The target was an AbrB/MazE/SpoVT family DNA-binding domain-containing protein from Bacteroidota.

Target sequence: MKIRISGNSVRLRLSQSEVLHFVSQGLVSDECHFGNEKLTYQIAQYNGNEIVASLTGQTISVQVPENLAAHWDTDTRVGFDGRMANGLFILIEKDFQCLKPRPNEDESDLFPNPQAECGDHD

Starting minibinder sequence: GIIDKVKELAEKAEKAKDGYVEAILSVSKKELEALVKKYGPPNENIWYLIPGYNGALKIVPIKPGLYKLAVLEINPD

Computed backbone of the complex, before any changes:
Amino acid sequence: MKIRISGNSVRLRLSQSEVLHFVSQGLVSDECHFGNEKLTYQIAQYNGNEIVASLTGQTISVQVPENLAAHWDTDTRVGFDGRMANGLFILIEKDFQCLKPRPNEDESDLFPNPQAECGDHD
Amino acid sequence: GIIDKVKELAEKAEKAKDGYVEAILSVSKKELEALVKKYGPPNENIWYLIPGYNGALKIVPIKPGLYKLAVLEINPD
């Protein structure tokens, strides 16, 4: 799962298996290790009305209403967003394959690029 | 037509620094029906795929007959 933070903004991108796991099990978690310390970032379904995010200790938690998450693994929604009262922008989206694959990334579990027509180009 | 406007916004989003564009415009009942049929219903927080483009559409109701069409590039970088 990819996380991007830019100013007062948090963006999560989920692979196909991660979207399926999030919908079916209600939680996807990942870690970044800084020697003996780690940052945890996770997305969870909850029984609420809004997309919210929090930082508790070394854990970034994004909570998504259950009704919004339902069927996201099989439908055509790219993703969804929310804004908190403090101005935090939250974007949760499917992670799509690049048209030009990056040499250092495994994209086999990413969503097919919507522009990935067979035709080569110009 | 309104579908062509969405495609224009998707092309502009590809050229925009932040991969984001929006337009506020009058949308007739017939045009809204076309948007809903092709993409999905108006909402505050859901992004729909724009087929054939590297972009997603959100249709935000402002008031009767007035909508914001927001397009965000699905950027693979």

Every structure and outcome here came from prediction, and nothing was measured.

## Mutant 1

The swap I46->Y changed a residue in binder strand 2 that rested against target L68 and R77. The mutant scored below the starting design, which was kept. No reliable pose emerged, perhaps because the site had too little room for an aromatic ring.

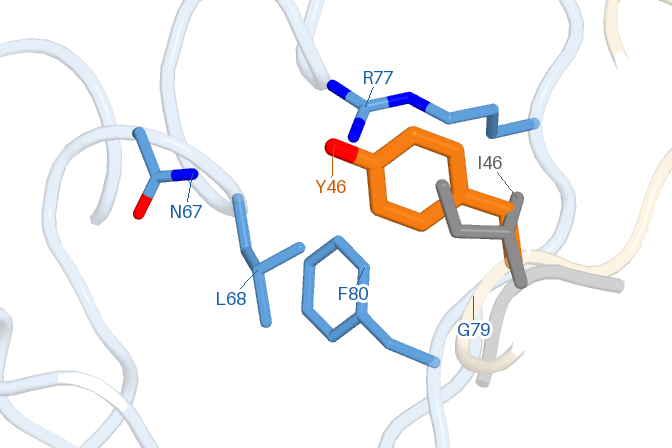
I46->Y, with the old side chain in gray, the new one in orange, and target residues including L68, R77 and F80 in blue. Dashes in these pictures mark polar contacts in a single prediction; some don't hold up in repeat predictions, and the text doesn't count them.

## Mutant 2

E14->T, N45->S, K58->E and N75->D were made together. Binder E14 had hydrogen-bonded to target Q115, and N75 had grazed target R13. N45 and K58 had held target D81 through a backbone hydrogen bond and a salt bridge, respectively. This set scored far below the start and could not be placed with confidence. Repulsion between E58 and target D81 was a plausible contributor, though untested alone.

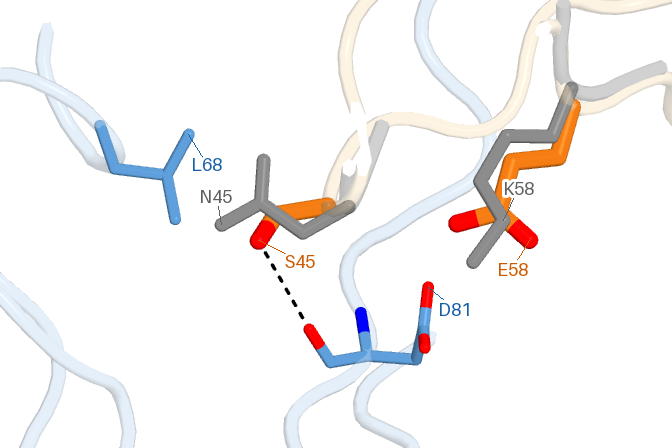
N45->S and K58->E, with target L68 and D81.

## Mutant 3

This mutant combined E14->D, Y53->F, A56->G and K58->W. E14 had bonded to target Q115, Y53 had brushed target P114 and Q115, A56 had touched target V78, and K58 had paired with target D81. It scored far below the start. The pose was uncertain, leaving the loss of the salt bridge or of alanine's methyl group as possible reasons only.

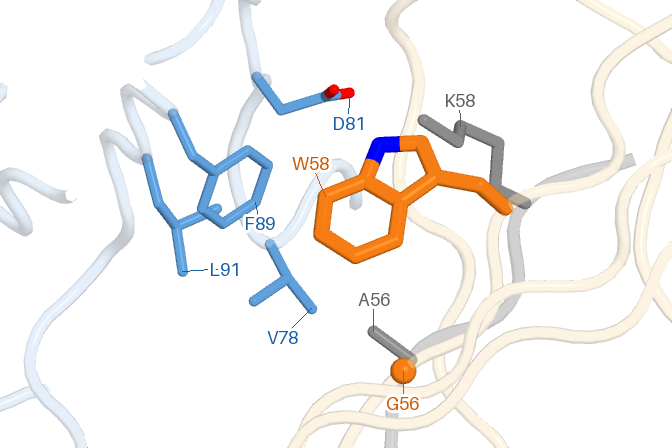
K58->W and A56->G, with target V78, D81, F89 and L91.

## Mutant 4

I46->T put a smaller, polar residue where isoleucine had met target L68 and R77. It scored about level with the start and was not kept. T46 retained target R77, while binder N45 took up the contact with target L68. Threonine's beta-branched shape probably suited the strand much as isoleucine's did.

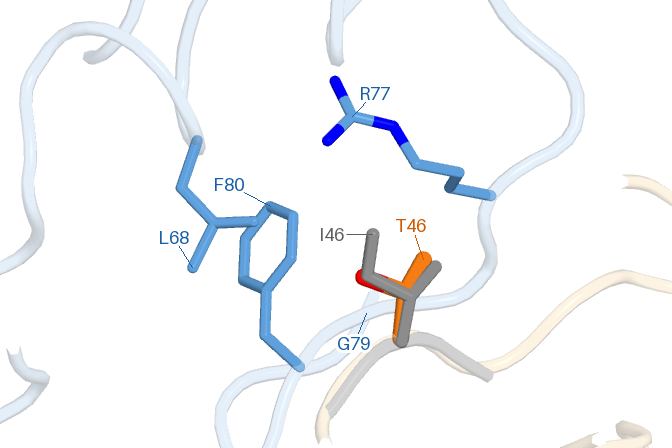
I46->T, with target L68, R77, G79 and F80.

## Mutant 5

N45->L altered a binder loop residue whose backbone bonded to that of target D81. The result scored below the start. The backbone bond survived, and binder I74 traded target V78 for target P114. These contacts did not clearly explain the drop.

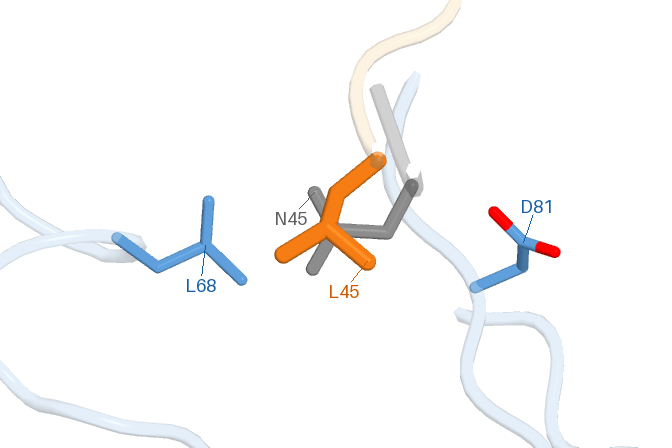
N45->L, with target L68 and D81.

## Mutant 6

In binder helix 2, E31->D shortened an acidic residue that had no lasting contact with the target. The mutant scored much like the start and was set aside. D31 made no lasting contact either, which probably explained the indifference.

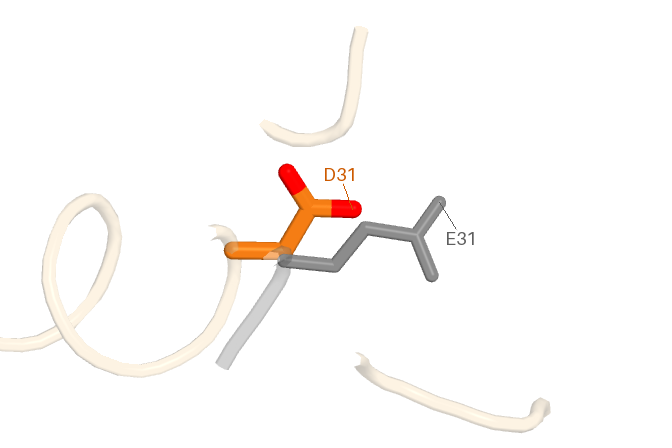
E31->D, with no target residue near enough to draw.

## Mutant 7

The swaps were N45->R, L49->F, L72->I and D77->S. Through their backbones, N45 had bonded to target D81 and D77 to target R102. L49 had lain against target V78 and P114, and L72 against target L91. The combination scored about even with the start, which stayed the best design so far.

The pose shifted. R45 added target L68 and a bond to the backbone of target N49, F49 kept leucine's partners, and binder I72 and E73 reached target R11. Meanwhile S77 only grazed target R102, binder E14 and N54 left target Q115, and I46 left target L68. Gains and losses may have cancelled.

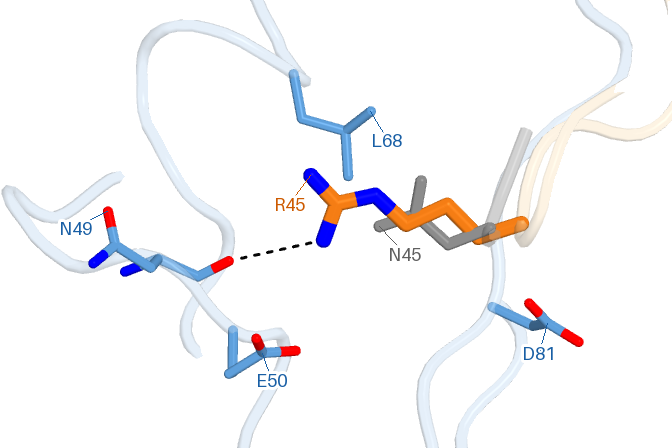
N45->R, with target N49, E50, L68 and D81.

## Mutant 8

N45->A, I46->F, Y48->L and L72->S came next. N45 had bonded to the backbone of target D81, I46 had touched target L68 and R77, Y48 had leaned on target R77, and L72 on target L91. The mutant scored far below the start and gave no dependable pose. Crowding at binder position 46 and lost nonpolar surface at 72 were both plausible causes.

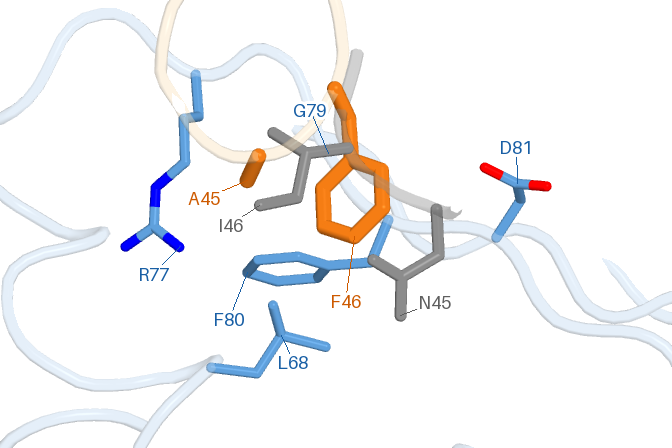
I46->F and N45->A, with target L68, R77, F80 and D81.

## Mutant 9

L72->M replaced the leucine in binder strand 4 that sat against target L91. This single swap scored far above the start and became the best design so far. M72 still touched target L91, while binder N45 gained a hydrogen bond to the backbone of target D81 and binder W47 settled against that same aspartate. The flexible, unbranched methionine may have let the neighbouring strands seat more closely.

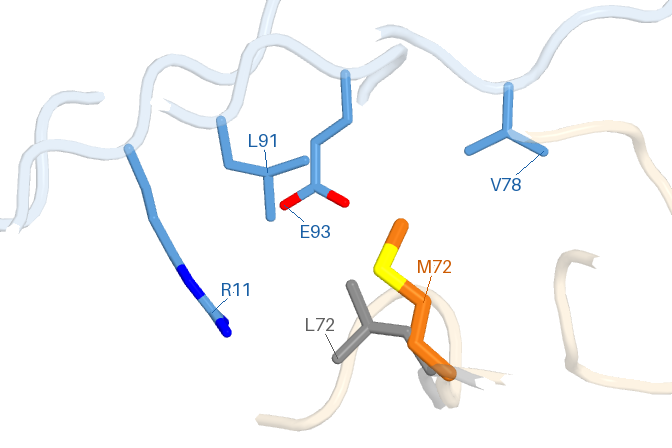
L72->M, with target R11, V78, L91 and E93.

## Mutant 10

Y53->V was paired with M72->L. Y53 had skimmed target P114 and Q115, and M72 had rested on target L91. The pair scored far below the best design so far. Both positions kept their partners, but the newly gained contacts with target D81 vanished, as did the bond from binder E14 to target Q115. Given mutant 9, the return to leucine probably mattered, although valine's share was unknown.

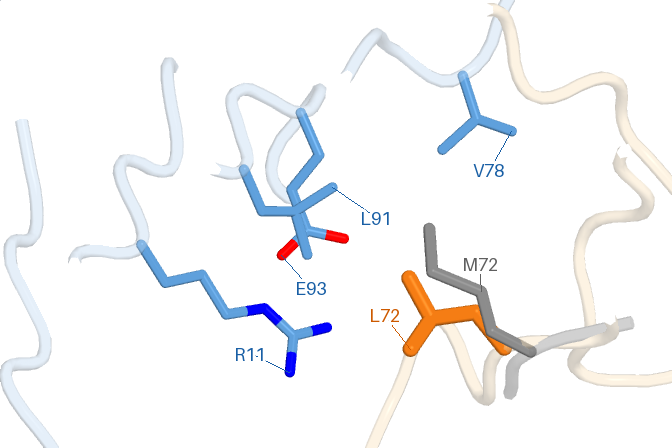
M72->L, with target R11, V78, L91 and E93.

## Mutant 11

E44->M and Y53->F changed binder loop residues that had made only glancing contact, E44 with target D81 and Y53 with target P114 and Q115. Together they scored far below the best design so far. The new residues stayed just as peripheral, and binder W47 no longer pressed against target D81. The contacts did little to explain so large a fall.

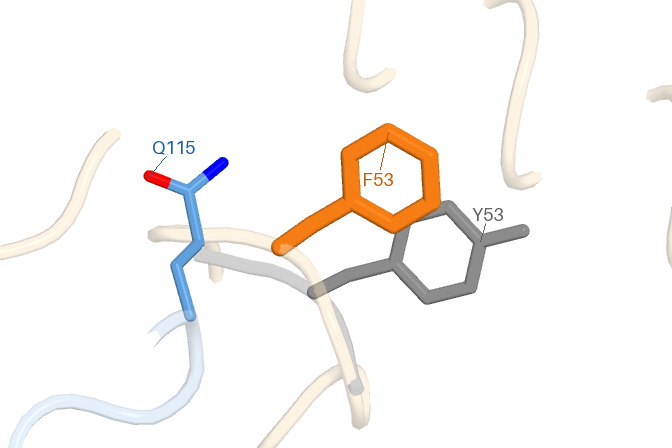
Y53->F, with target Q115.

## Mutant 12

This mutant carried Y48->N and P76->L. Y48 had lain along target R77, and P76 had lightly touched target R11 and R13. It scored far below the best design so far. N48 merely brushed target T76, R77 and V78. The L76 backbone bonded to target R11 and R13, and binder N75 reached target F96 and Q97. Aromatic rings stack well on arginine, so losing the tyrosine may have outweighed those gains.

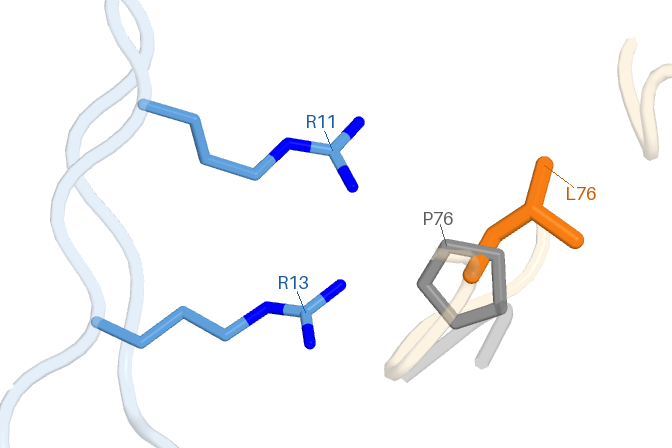
P76->L, with target R11 and R13.

## Mutant 13

K17->P, S26->R, I46->T and L49->P were introduced together. K17 and S26 had lacked persistent target contacts, and I46 had touched target L68 and R77. L49 had nestled among target T76, V78, F96 and P114, with a backbone bond to that threonine. The mutant scored above the best design so far, and all four swaps were carried forward.

P49 stayed against target T76, V78 and P114 but lost target F96 and the backbone bond. T46 kept target R77, binder N45 picked up target L68, and N75 gained target D95 and F96. Binder E14 lost its bond to target Q115, and N45 its added bond to target D81. Proline may have stiffened a useful backbone shape, but no swap could be credited alone.

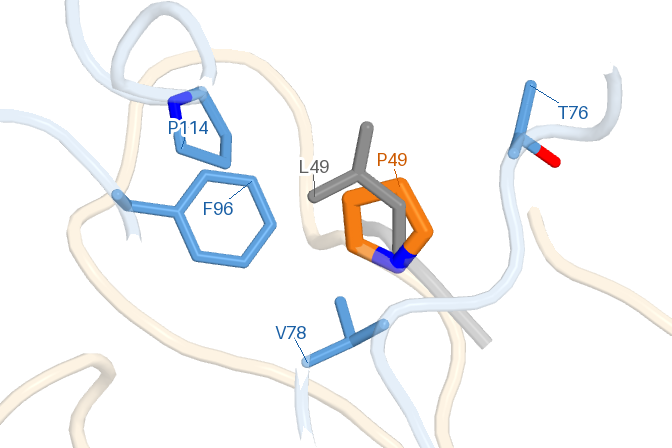
L49->P, with target T76, V78, F96 and P114.

## Mutant 14

G19->K in a binder loop and G55->A in strand 3 replaced glycines that had no consistent target contact. Scoring above the best design so far, this mutant took its place. Neither new residue engaged the target steadily. Elsewhere, binder K38 formed a salt bridge with target D122, and N75 exchanged its bond to target D95 for bonds to target E93 and the backbone of target K94. The benefit was probably indirect, perhaps from a less flexible fold.

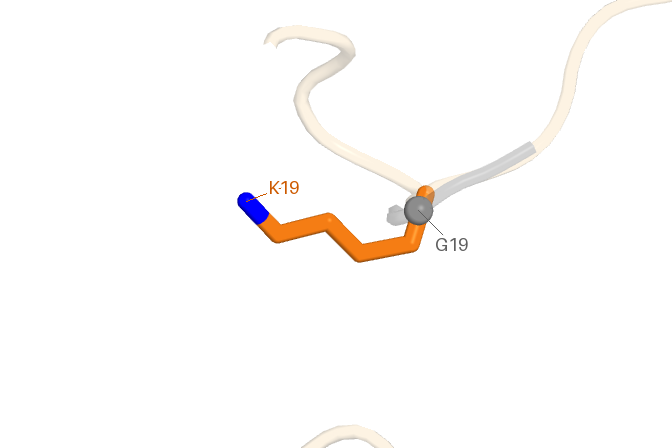
G19->K, with no target residue within drawing range.

## Mutant 15

The swaps were A56->M, K58->R, N75->D and P76->E. A56 had touched target V78, and K58 had paired with target D81. N75 had rested on target R13 and F96 while bonding to target E93, K94 and F96, and the P76 backbone had bonded to target R4 and R13. The set scored far below the best design so far.

M56 and R58 kept the old partners. D75 turned to salt bridges with target R4 and R11, and E76 moved to target C98 and L99. Binder M72 came off target L91, I74 off target V78, and K38 off target D122. The new acids may have pulled the tail aside at the expense of nonpolar packing, or M56 may have crowded it.

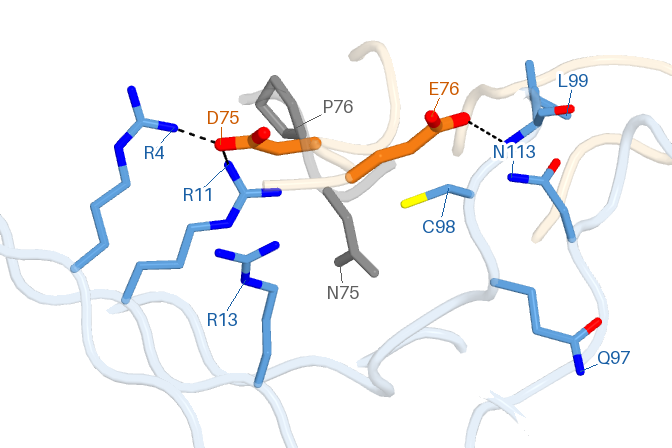
N75->D and P76->E, with target R4, R11, R13, C98 and L99.

## Mutant 16

N54->H changed a binder loop residue that hydrogen-bonded to target N113. It scored below the best design so far. H54 kept that bond, lay against target N113 and Q115, and bonded to the latter through its backbone. However, binder Y53 lost its backbone pairing with target Q115, and K38 its salt bridge. The larger ring probably nudged the loop out of position.

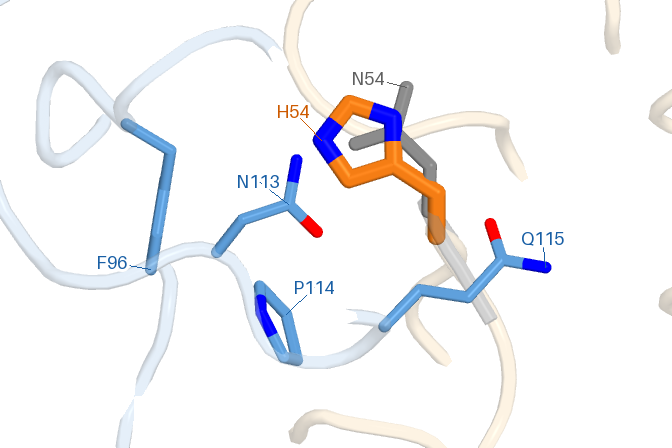
N54->H, with target F96, N113, P114 and Q115.

## Mutant 17

P76->F replaced the proline whose backbone bonded to target R4 and R13. The mutant scored on a par with the best design so far and was not adopted. The F76 backbone bonded to target R11 and R13, binder N75 added backbone bonds to target R13 and E93, and K38 lost target D122. Position 76 seemed to work mainly through its backbone.

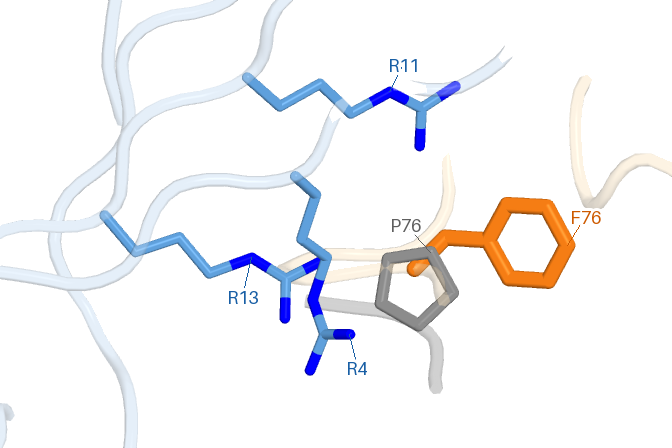
P76->F, with target R4, R11 and R13.

## Mutant 18

K38->V, I50->V, G52->L and D77->F were combined. K38 had paired with target D122, I50 had grazed target P114, and G52 had bonded backbone to backbone with that proline. D77 had made a salt bridge with target R102 and a backbone bond to target R4. The mutant scored far below the best design so far.

Neither valine held a target contact. L52 touched target C118, and F77 lay on target R4 with a backbone bond to target R13. Binder Y53 and P76 lost their backbone bonds to target Q115 and R4, respectively. The missing salt bridges and the disturbed glycine loop could each have contributed.

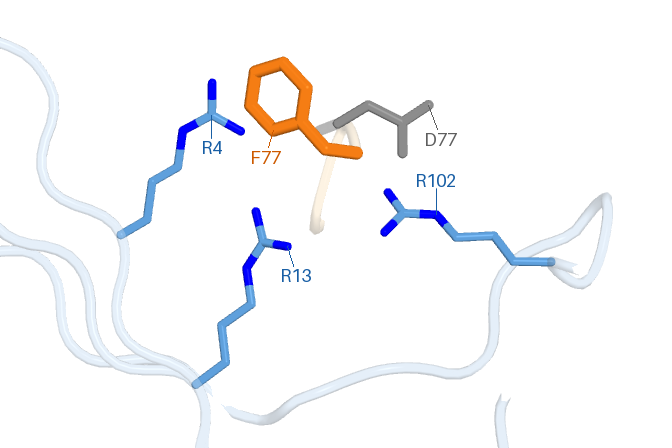
D77->F, with target R4, R13 and R102.

## Best design

Mutant 14 was the best overall and scored far above the start, with a confidently predicted interface. It carried K17->P, G19->K, S26->R, I46->T, L49->P, G55->A and L72->M.

Final sequence: GIIDKVKELAEKAEKAPDKYVEAILRVSKKELEALVKKYGPPNENTWYPIPGYNAALKIVPIKPGLYKLAVMEINPD

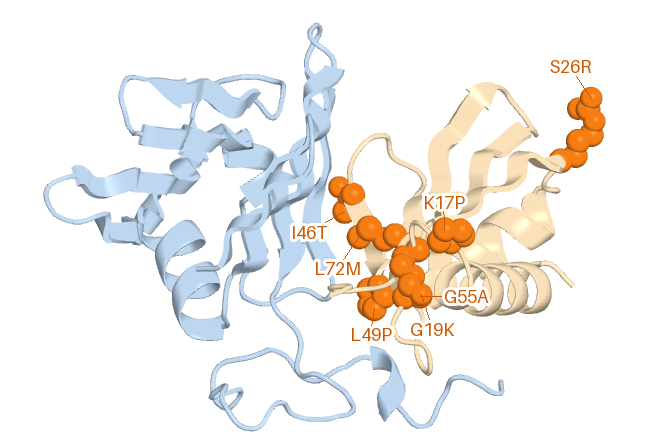
The final complex, with the target in pale blue, the binder in pale orange, and side chains that differ from the start as orange spheres.

## What the target wanted

The predictions favored a binder strand paired with the backbone of target V78 and G79, with binder W47 over target G79 to D81. Around it they favored a compact isoleucine or threonine at 46, tyrosine at 48 against target R77, a small alanine at 56 on target V78, and a positive residue at 58 facing target D81. The clearest single gain was methionine over leucine at 72, against target L91. The preferences at 48, 56 and 58 rested on combined swaps, and W47 was never varied.

At the edges, the favored design set binder P49 and I74 against target V78 and P114, and ran binder G52 to N54 along target N113 to Q115. It used a neutral amide at 75 to bond to target E93, K94 and F96, and matched binder K38 and D77 with the opposite charges of target D122 and R102.

The predictions disfavored tyrosine at binder position 46, leucine at 45 and histidine at 54. Combinations that replaced Y48 or Y53, removed the positive charge at 58, or put an acid at 75 also fared poorly. Extra contacts were not enough by themselves to improve predicted binding.